The surface covered by the binder ran along the edge of a β-strand and across neighbouring helices of the target, a phage virion morphogenesis protein from bacteria. It combined a stretch of hydrophobic side chains with charged residues at its margins. The binder was a 76-residue miniprotein with three helices and one strand. All structures and binding effects described here were inferred by computation, not observed.

Target sequence: MAFTLQFEVGGDVQLSRELRHISEGVKDFSVPLNLISRDFYEGQRATFEAEGAAEGKQKWPALSPAYRLWKDQRFPGRPLLVLRGNLSKAATDPKAPGAKHEVSKVQFRAGVDIPVNGWNLAALHQFGTRRMPQRKVIQLSEPQKLRWVQIFRRWYYELVAGTA

Starting binder, the first working design: MSRLERRKEEARREMEAQAKREMREDEREREERGEGNALWFTLNPSTLFVLFVEEVEDDEELDLLYPLYQLFQANL

Predicted structure:
């Protein structure tokens, strides 16, 4: 079934060629996805530096007084979600141990896999438990989503303009 | 609802179904690779399309998205 809106069948060879070119170009999204991946990890670093409060998001819940005292004695000056740094490195650096990072023609994936005593540490914080409040390791801001739309929009319009 | 908003809603509804199928396939692949326990974020172009459609301001811009929309529909 033809999907070319507003055109007569067999009436415009130049337009048909332009539509095929665009269709072939949009089978590979690796360019915009790589740009988005960089923005994702920049946002992750900002989130960890601000203890959750990057780009208008709420700060991560504070530690209990007892746990803060223990942490300050053993690891003075460490921010939330940072003890020995394994979690923060894996969540902010795609090349760090425990980081999973994939960009293909059709997908960007970012993963954090830090096992501790048979548990995934990132997932425990991401969803919270009975004993730990939720502190989202991976979260997106509204400004970040809008930047991603602009990256995609610019890429697509440059592809379309290349058919002129 | 305006004509533009009706057209955007139709495009969004169809693309959301595609994005849902892609998410299920991604979850299955992770389970097959033994990665179901890791914390994952996944972004597919159909999801970007839905976000982009929300920012469209006129019918001319929506028309320019037509080849991309048709590409995603061809995978149904």
């Amino acid at each position: 079934m033809a999907f070319t809106l507003q055109f007569e069948v067999g009436g415009d060879v130049q337009l048909s060629r332009e539509l095929r070119h665009i269709s072939e170009g949009v089978k590979d999204f690796s360019v915009p996805l790589n740009l988005i991946s960089r923005d994702f990890y920049e946002g992750q670093r900002a989130t960890f530096e601000a203890e959750g409060a990057a780009e208008g998001k709420q700060k991560w819940p504070a530690l209990s007084p007892a746990y803060r005292l223990w942490k300050d004695q053993r690891f003075p000056g460490r921010p939330l979600l940072v003890l020995r740094g394994n979690l923060s490195k894996a969540a902010t650096d795609p090349k760090a141990p425990g980081a999973k990072h994939e960009v293909s023609k059709v997908q960007f994936r970012a993963g954090v896999d830090i096992p501790v005593n048979g548990w995934n540490l990132a997932a425990l914080h991401q969803f919270g438990t009975r004993r730990m409040p939720q502190r989202k390791v991976i979260q997106l801001s509204e400004p970040q989503k809008l930047r991603w739309v602009q990256i995609f929009r610019r890429w697509y319009y440059e592809l379309v303009a290349g058919t002129a | 609802m305006s004509r533009l908003e009706r057209r955007k809603e139709e495009a969004r509804r169809e693309m959301e179904a595609q994005a849902k199928r892609e998410m299920r396939e991604d979850e299955r692949e992770r389970e097959e690779r033994g990665e179901g326990n890791a914390l994952w974020f996944t972004l597919n172009p159909s999801t970007l399309f839905v976000l982009f459609v929300e920012e469209v301001e006129d019918d001319e811009e929506l028309d320019l998205l037509y080849p991309l929309y048709q590409l995603f529909q061809a995978n149904l």

Every mutation was made in the binder, and each variant was compared with the working design, the best found up to that point.

Arg33Tyr/Trp40Ala seemed, in the prediction, to hurt binding and was dropped. Arg33, in the first helix, lost its salt bridge to target Glu102. On the strand, Trp40 had lain across target Lys100, Arg109, Ala110 and Gly111, a patch that the small alanine only grazed. The binder also shifted position, and either loss could have been responsible.

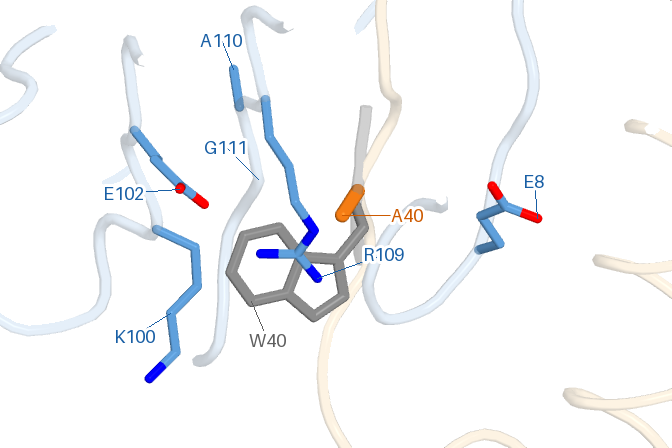
Trp40Ala near target Lys100, Arg109, Ala110 and Gly111, with the old side chain gray, the new one orange and target residues blue. The close-ups each come from a single predicted structure, whose polar contacts are dashed; some don't hold up in repeat predictions, and the text doesn't count them.

The Phe52Ile/Tyr66Trp variant and the working design were predicted to bind about equally, so neither mutation was kept. In the second helix, Ile52 still met target Val149 and Phe152 but no longer reached Arg153 or Tyr157. In the third, position 66 traded contact with target Leu5 for a brush against Thr4. A smaller hydrophobic residue apparently sufficed at 52.

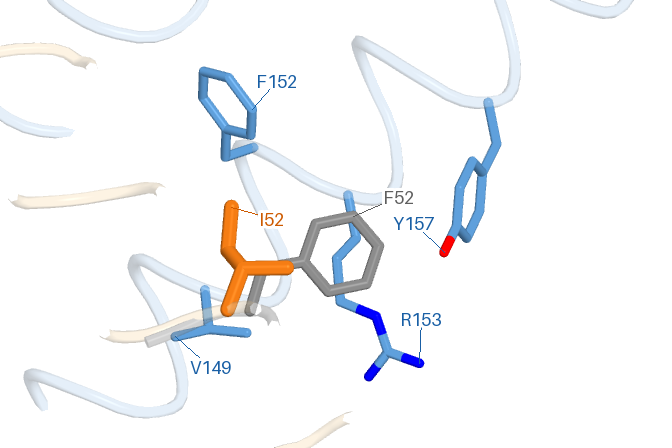
Phe52Ile with target Val149, Phe152, Arg153 and Tyr157.

One would expect Ala38Arg/Leu48Trp to bind more weakly than the working design, which stayed in place. Arg38, in the loop before the strand, formed a salt bridge with target Asp113 but came close to the like-charged Lys100. In the second helix, Trp48 kept target Phe152 and exchanged Ile36 for Phe29 and Leu33. Charge repulsion or a poorly fitting ring may have outweighed the new contacts.

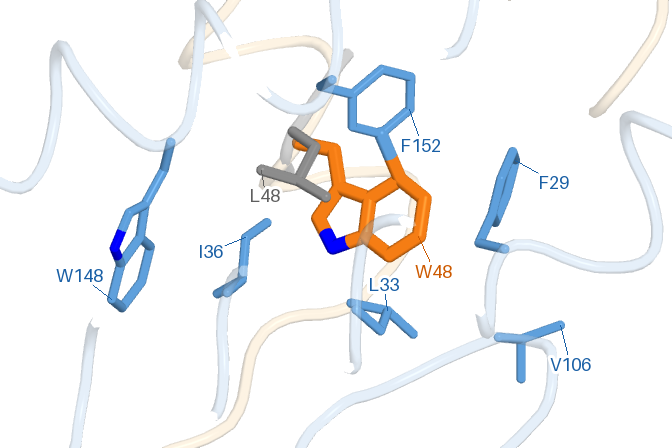
Leu48Trp among target Phe29, Leu33, Ile36 and Phe152.

With Leu39Gln/Leu48Phe, the modelled complex weakened, and the pair was discarded. Gln39 preserved the strand's backbone hydrogen bond to target Val112 but lost the leucine's contacts with Val137 and Ile138, plausibly because an amide suits that greasy site poorly. Phe48, like the tryptophan before it, lost touch with target Ile36.

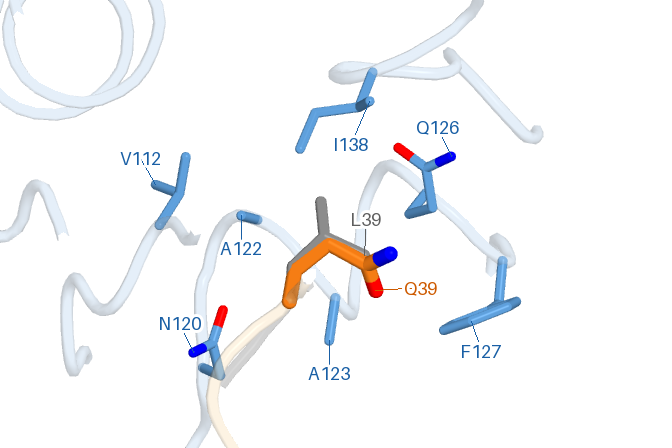
Leu39Gln with target Val112, Ala122, Gln126, Phe127 and Ile138.

For Phe41Leu, predicted affinity improved, and this became the working design. The leucine kept the strand's backbone hydrogen bond to target Ala110 and contacts with Phe40 and Ile138, while giving up Phe108, Leu140 and Trp148. That shorter reach did not explain the gain. Small adjustments elsewhere may have contributed, including a new salt bridge from binder Glu29 to target Arg109.

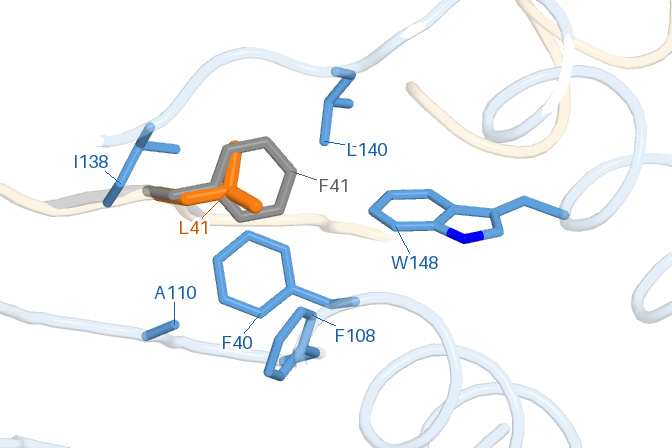
Phe41Leu among target Phe40, Phe108, Ala110, Ile138, Leu140 and Trp148.

Glu29Asp/Leu65Asn appeared to hurt computed binding severely and was rejected. The binder could no longer be placed reliably, so the new contacts were unknown. A shorter acid in the first helix might have fallen short of target Arg109. Asparagine, a poor helix former, might also have unsettled the third helix, where the Leu65 backbone had hydrogen-bonded to target Tyr156.

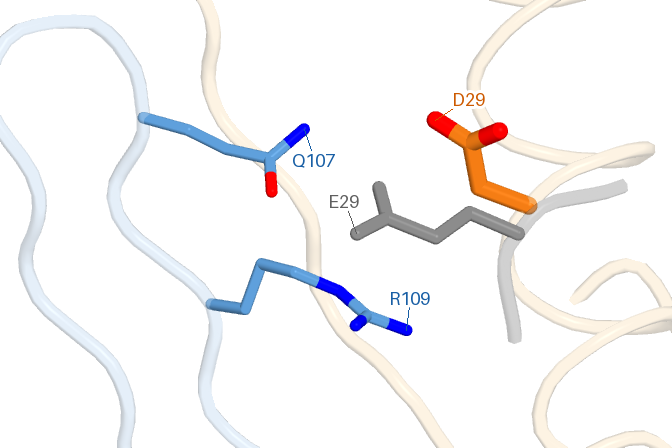
Glu29Asp near target Gln107 and Arg109.

Set against the working design, Leu39Asn/Leu68Gln was predicted to bind far more weakly and went no further. Asn39 gained a hydrogen bond to target Gln126 but left Ala122, Phe127, Val137 and Ile138. Gln68, in the third helix, stayed against target Tyr156 and swapped Val26 for Ile22. Both mutations put polar groups on hydrophobic surface, a cost the new hydrogen bond probably could not repay.

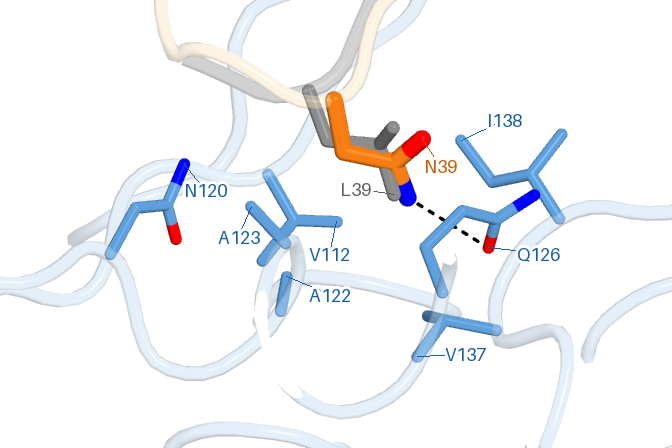
Leu39Asn with target Val112, Ala122, Gln126, Val137 and Ile138.

The Leu48Met/Glu61Asp variant would be expected to bind much less tightly, and it was not retained. Met48 touched target Trp148 and Phe152 but, like the other replacements there, missed Ile36. In the third helix, Glu61 had made a salt bridge to target Arg153 and a hydrogen bond to Tyr157. Aspartate, one methylene shorter, made neither, suggesting that reach mattered as well as charge.

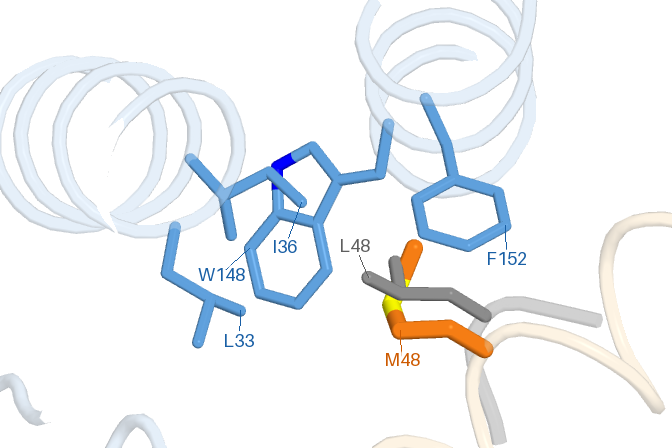
Leu48Met among target Leu33, Ile36, Trp148 and Phe152.

Owing to Leu41His/Glu55Arg, the complex was predicted to strengthen, and both mutations entered the working design. The histidine ring restored contact with target Phe108 and Leu140. In the second helix, Arg55 kept the contacts with target Leu146 and Val149 and added a salt bridge to Glu142, which glutamate could not offer. Either mutation could have supplied the gain.

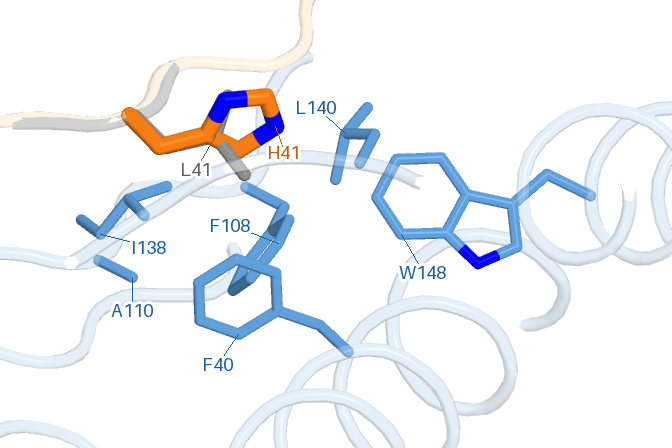
Leu41His among target Phe40, Phe108, Ala110, Ile138 and Leu140.

For Glu35His/Leu71Gln, computed affinity was heavily compromised, and the pair was set aside. Loop residue Glu35 had rested against the oppositely charged target Lys100, whereas histidine found no lasting partner. In the third helix, Gln71 lost the leucine's contact with target Ile22 and only skimmed Ser23 and Val26. The separate costs of the lost charge and hydrophobic contact were unresolved.

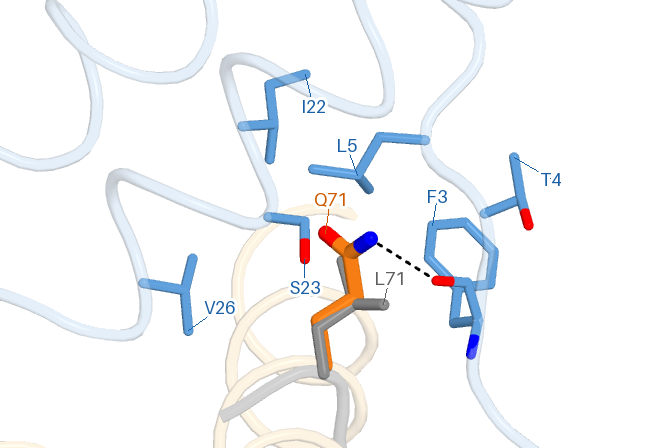
Leu71Gln near target Ile22, Ser23 and Val26.

Leu43Phe/Pro45Met seemed to matter little for predicted binding, and the working design stood. On the strand, Phe43 kept target Ile36, Phe108 and Trp148 but lost Leu33. At the start of the second helix, Met45 kept target Phe29 and Val106 and reached on to Leu33 and Phe152. It also formed a backbone hydrogen bond with Val106, which proline, lacking an amide hydrogen, could not donate. A gain and a loss may have cancelled.

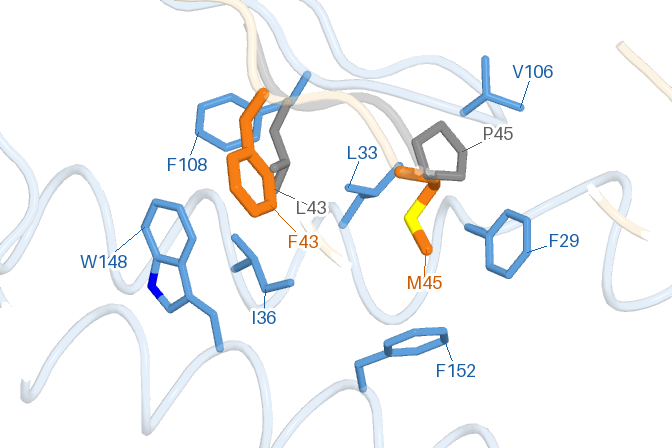
Leu43Phe/Pro45Met with target Phe29, Leu33, Ile36, Val106, Phe108, Trp148 and Phe152.

Between Pro45Met/Phe72Tyr and the working design, the variant was the tighter predicted binder and took over. Met45 made the same hydrophobic contacts and backbone hydrogen bond, now with Leu43 intact. Tyr72, in the third helix, remained against target Phe29 but lost Val26. The contacts pointed to methionine as the likelier contributor, though this pair alone could not establish that.

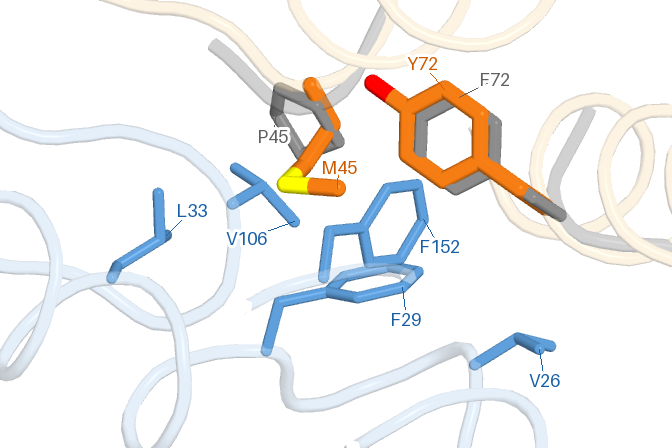
Pro45Met/Phe72Tyr with target Val26, Phe29, Leu33, Val106 and Phe152.

One would expect Leu43Met/Phe52Asp to bind far more weakly, and it was abandoned. No trustworthy arrangement of the complex emerged. Leu43 had nestled against target Ile36, Phe108 and Trp148, and Phe52 against Val149, Phe152, Arg153 and Tyr156. Methionine was a conservative replacement, so burying a charge at 52 was the more probable cause.

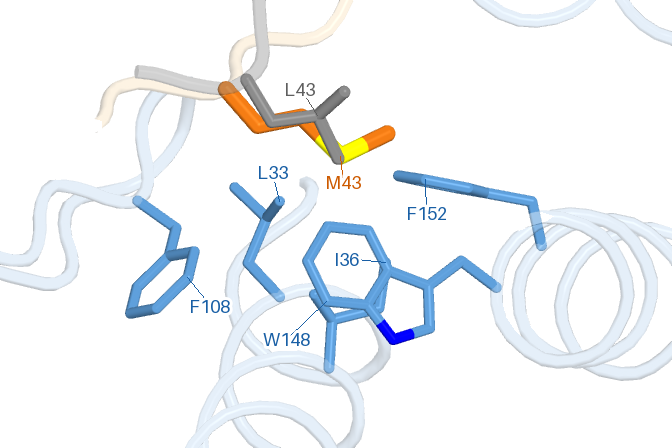
Leu43Met among target Leu33, Ile36, Phe108, Trp148 and Phe152.

As a result of Met45Tyr, the modelled complex weakened sharply, so methionine stayed. Tyrosine retained target Phe29 and Val106, including the backbone hydrogen bond, but lost Leu33 and Phe152. Binder Tyr72 also came away from target Phe29. The site apparently suited a flexible hydrophobic chain much better than a bulky ring with a polar tip.

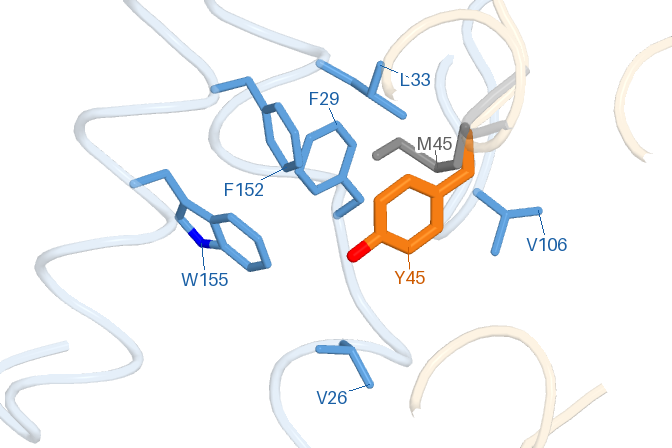
Met45Tyr with target Phe29, Leu33, Val106 and Phe152.

For the reversion Tyr72Phe, predicted affinity was essentially unaltered, and tyrosine was left in place. Either ring lay against target Phe29, so the hydroxyl seemed dispensable. This supported Met45 as the main source of the gain from Pro45Met/Phe72Tyr.

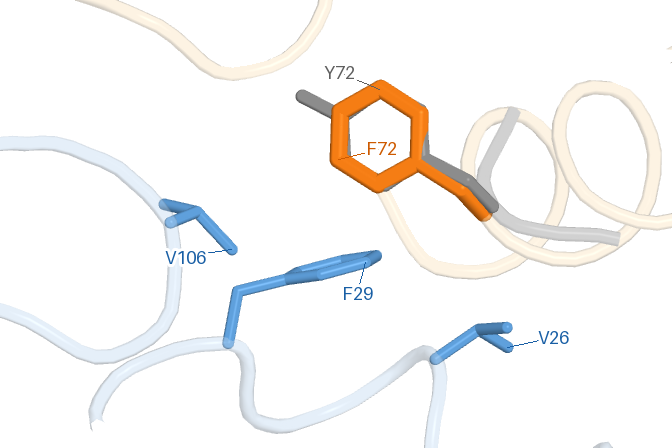
Tyr72Phe near target Val26, Phe29 and Val106.

His41Phe/Asn44Pro appeared to make little difference to computed binding and was not adopted. Phenylalanine kept the histidine's contacts and added target Trp148, while strand position 44 only brushed target Val106 and Gln107 in either form. Unless the two mutations offset each other, position 41 accepted either ring, hinting that Arg55 had contributed to the earlier gain.

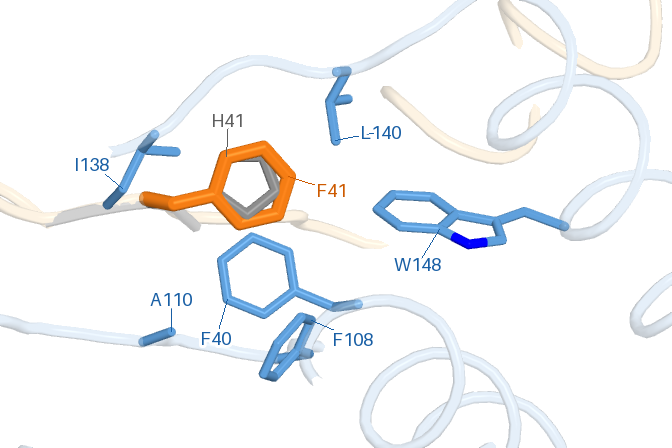
His41Phe among target Phe40, Phe108, Ala110, Ile138, Leu140 and Trp148.

The Tyr66His variant and the working design had about the same predicted affinity, so tyrosine remained. Neither side chain held a persistent contact with the target, which probably explained the indifference of this third-helix position.

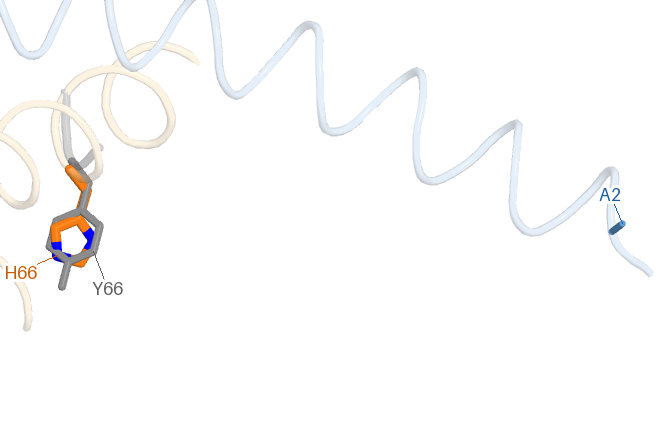
Tyr66His near target Ala2.

Leu71Phe/Asn75His would be expected to bind about as tightly as the working design, and it was not taken up. Leu71 had by then only grazed target Ile22 and Val26, whereas phenylalanine settled against Ser23 and Val26. His75 met target Lys27 as asparagine had. Extra contact at this end of the third helix brought no evident benefit.

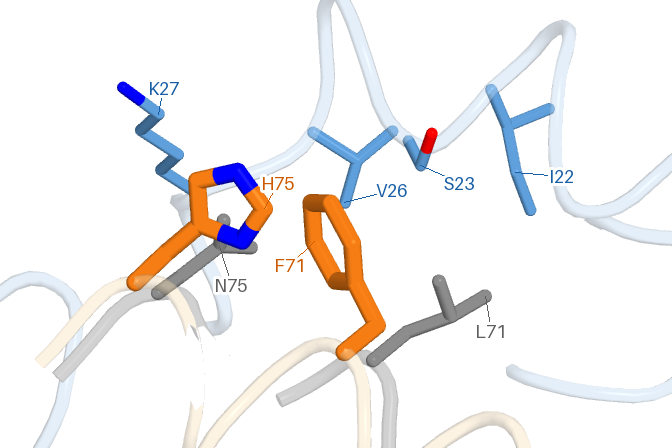
Leu71Phe/Asn75His with target Ile22, Ser23, Val26 and Lys27.

The best design overall carried Phe41His/Pro45Met/Glu55Arg/Phe72Tyr. It was predicted to bind far better than the starting binder, and its interface was modelled with confidence.

Final sequence: MSRLERRKEEARREMEAQAKREMREDEREREERGEGNALWHTLNMSTLFVLFVERVEDDEELDLLYPLYQLYQANL

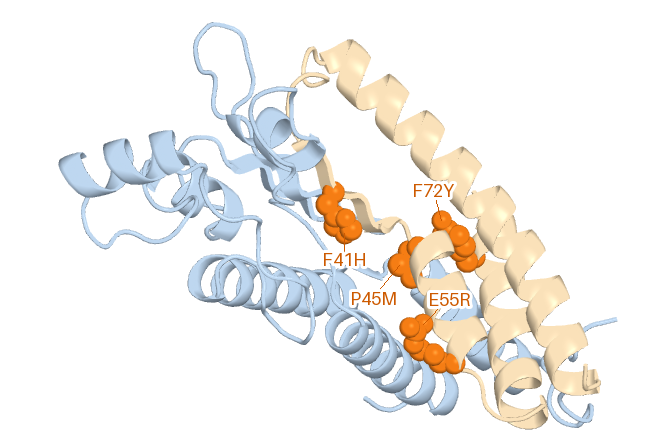
The whole final complex, with the target pale blue, the binder pale orange and the side chains that differ from the start as orange spheres.

Taken together, the predictions favored a binder strand whose backbone paired with target Phe108, Ala110 and Val112, with a further bond from binder position 45 to target Val106. Along it they favored leucine at 39, tryptophan at 40 and leucine at 43, while 41 accepted leucine, histidine or phenylalanine. The clearest side-chain preference was methionine at 45, reaching target Leu33 and Phe152. The helices did best with leucine at 48 against target Ile36, a hydrophobic residue at 52, leucines at 68 and 71 (or phenylalanine at 71), and phenylalanine or tyrosine at 72. At the margins, the favored design used long charged side chains: binder Glu29, Arg33, Glu35, Arg55 and Glu61 met target Arg109, Glu102, Lys100, Glu142 and Arg153, respectively.

The predictions disfavored tyrosine at 45, as well as variants with polar residues at 39, 52, 68 or 71, replacements for Leu48, alanine at 40, or shortened acids at 29 or 61. Apart from tyrosine at 45, these mutations were all tested in pairs, so their individual costs remained uncertain. Binder positions 44, 66 and 75 appeared tolerant of the substitutions tried.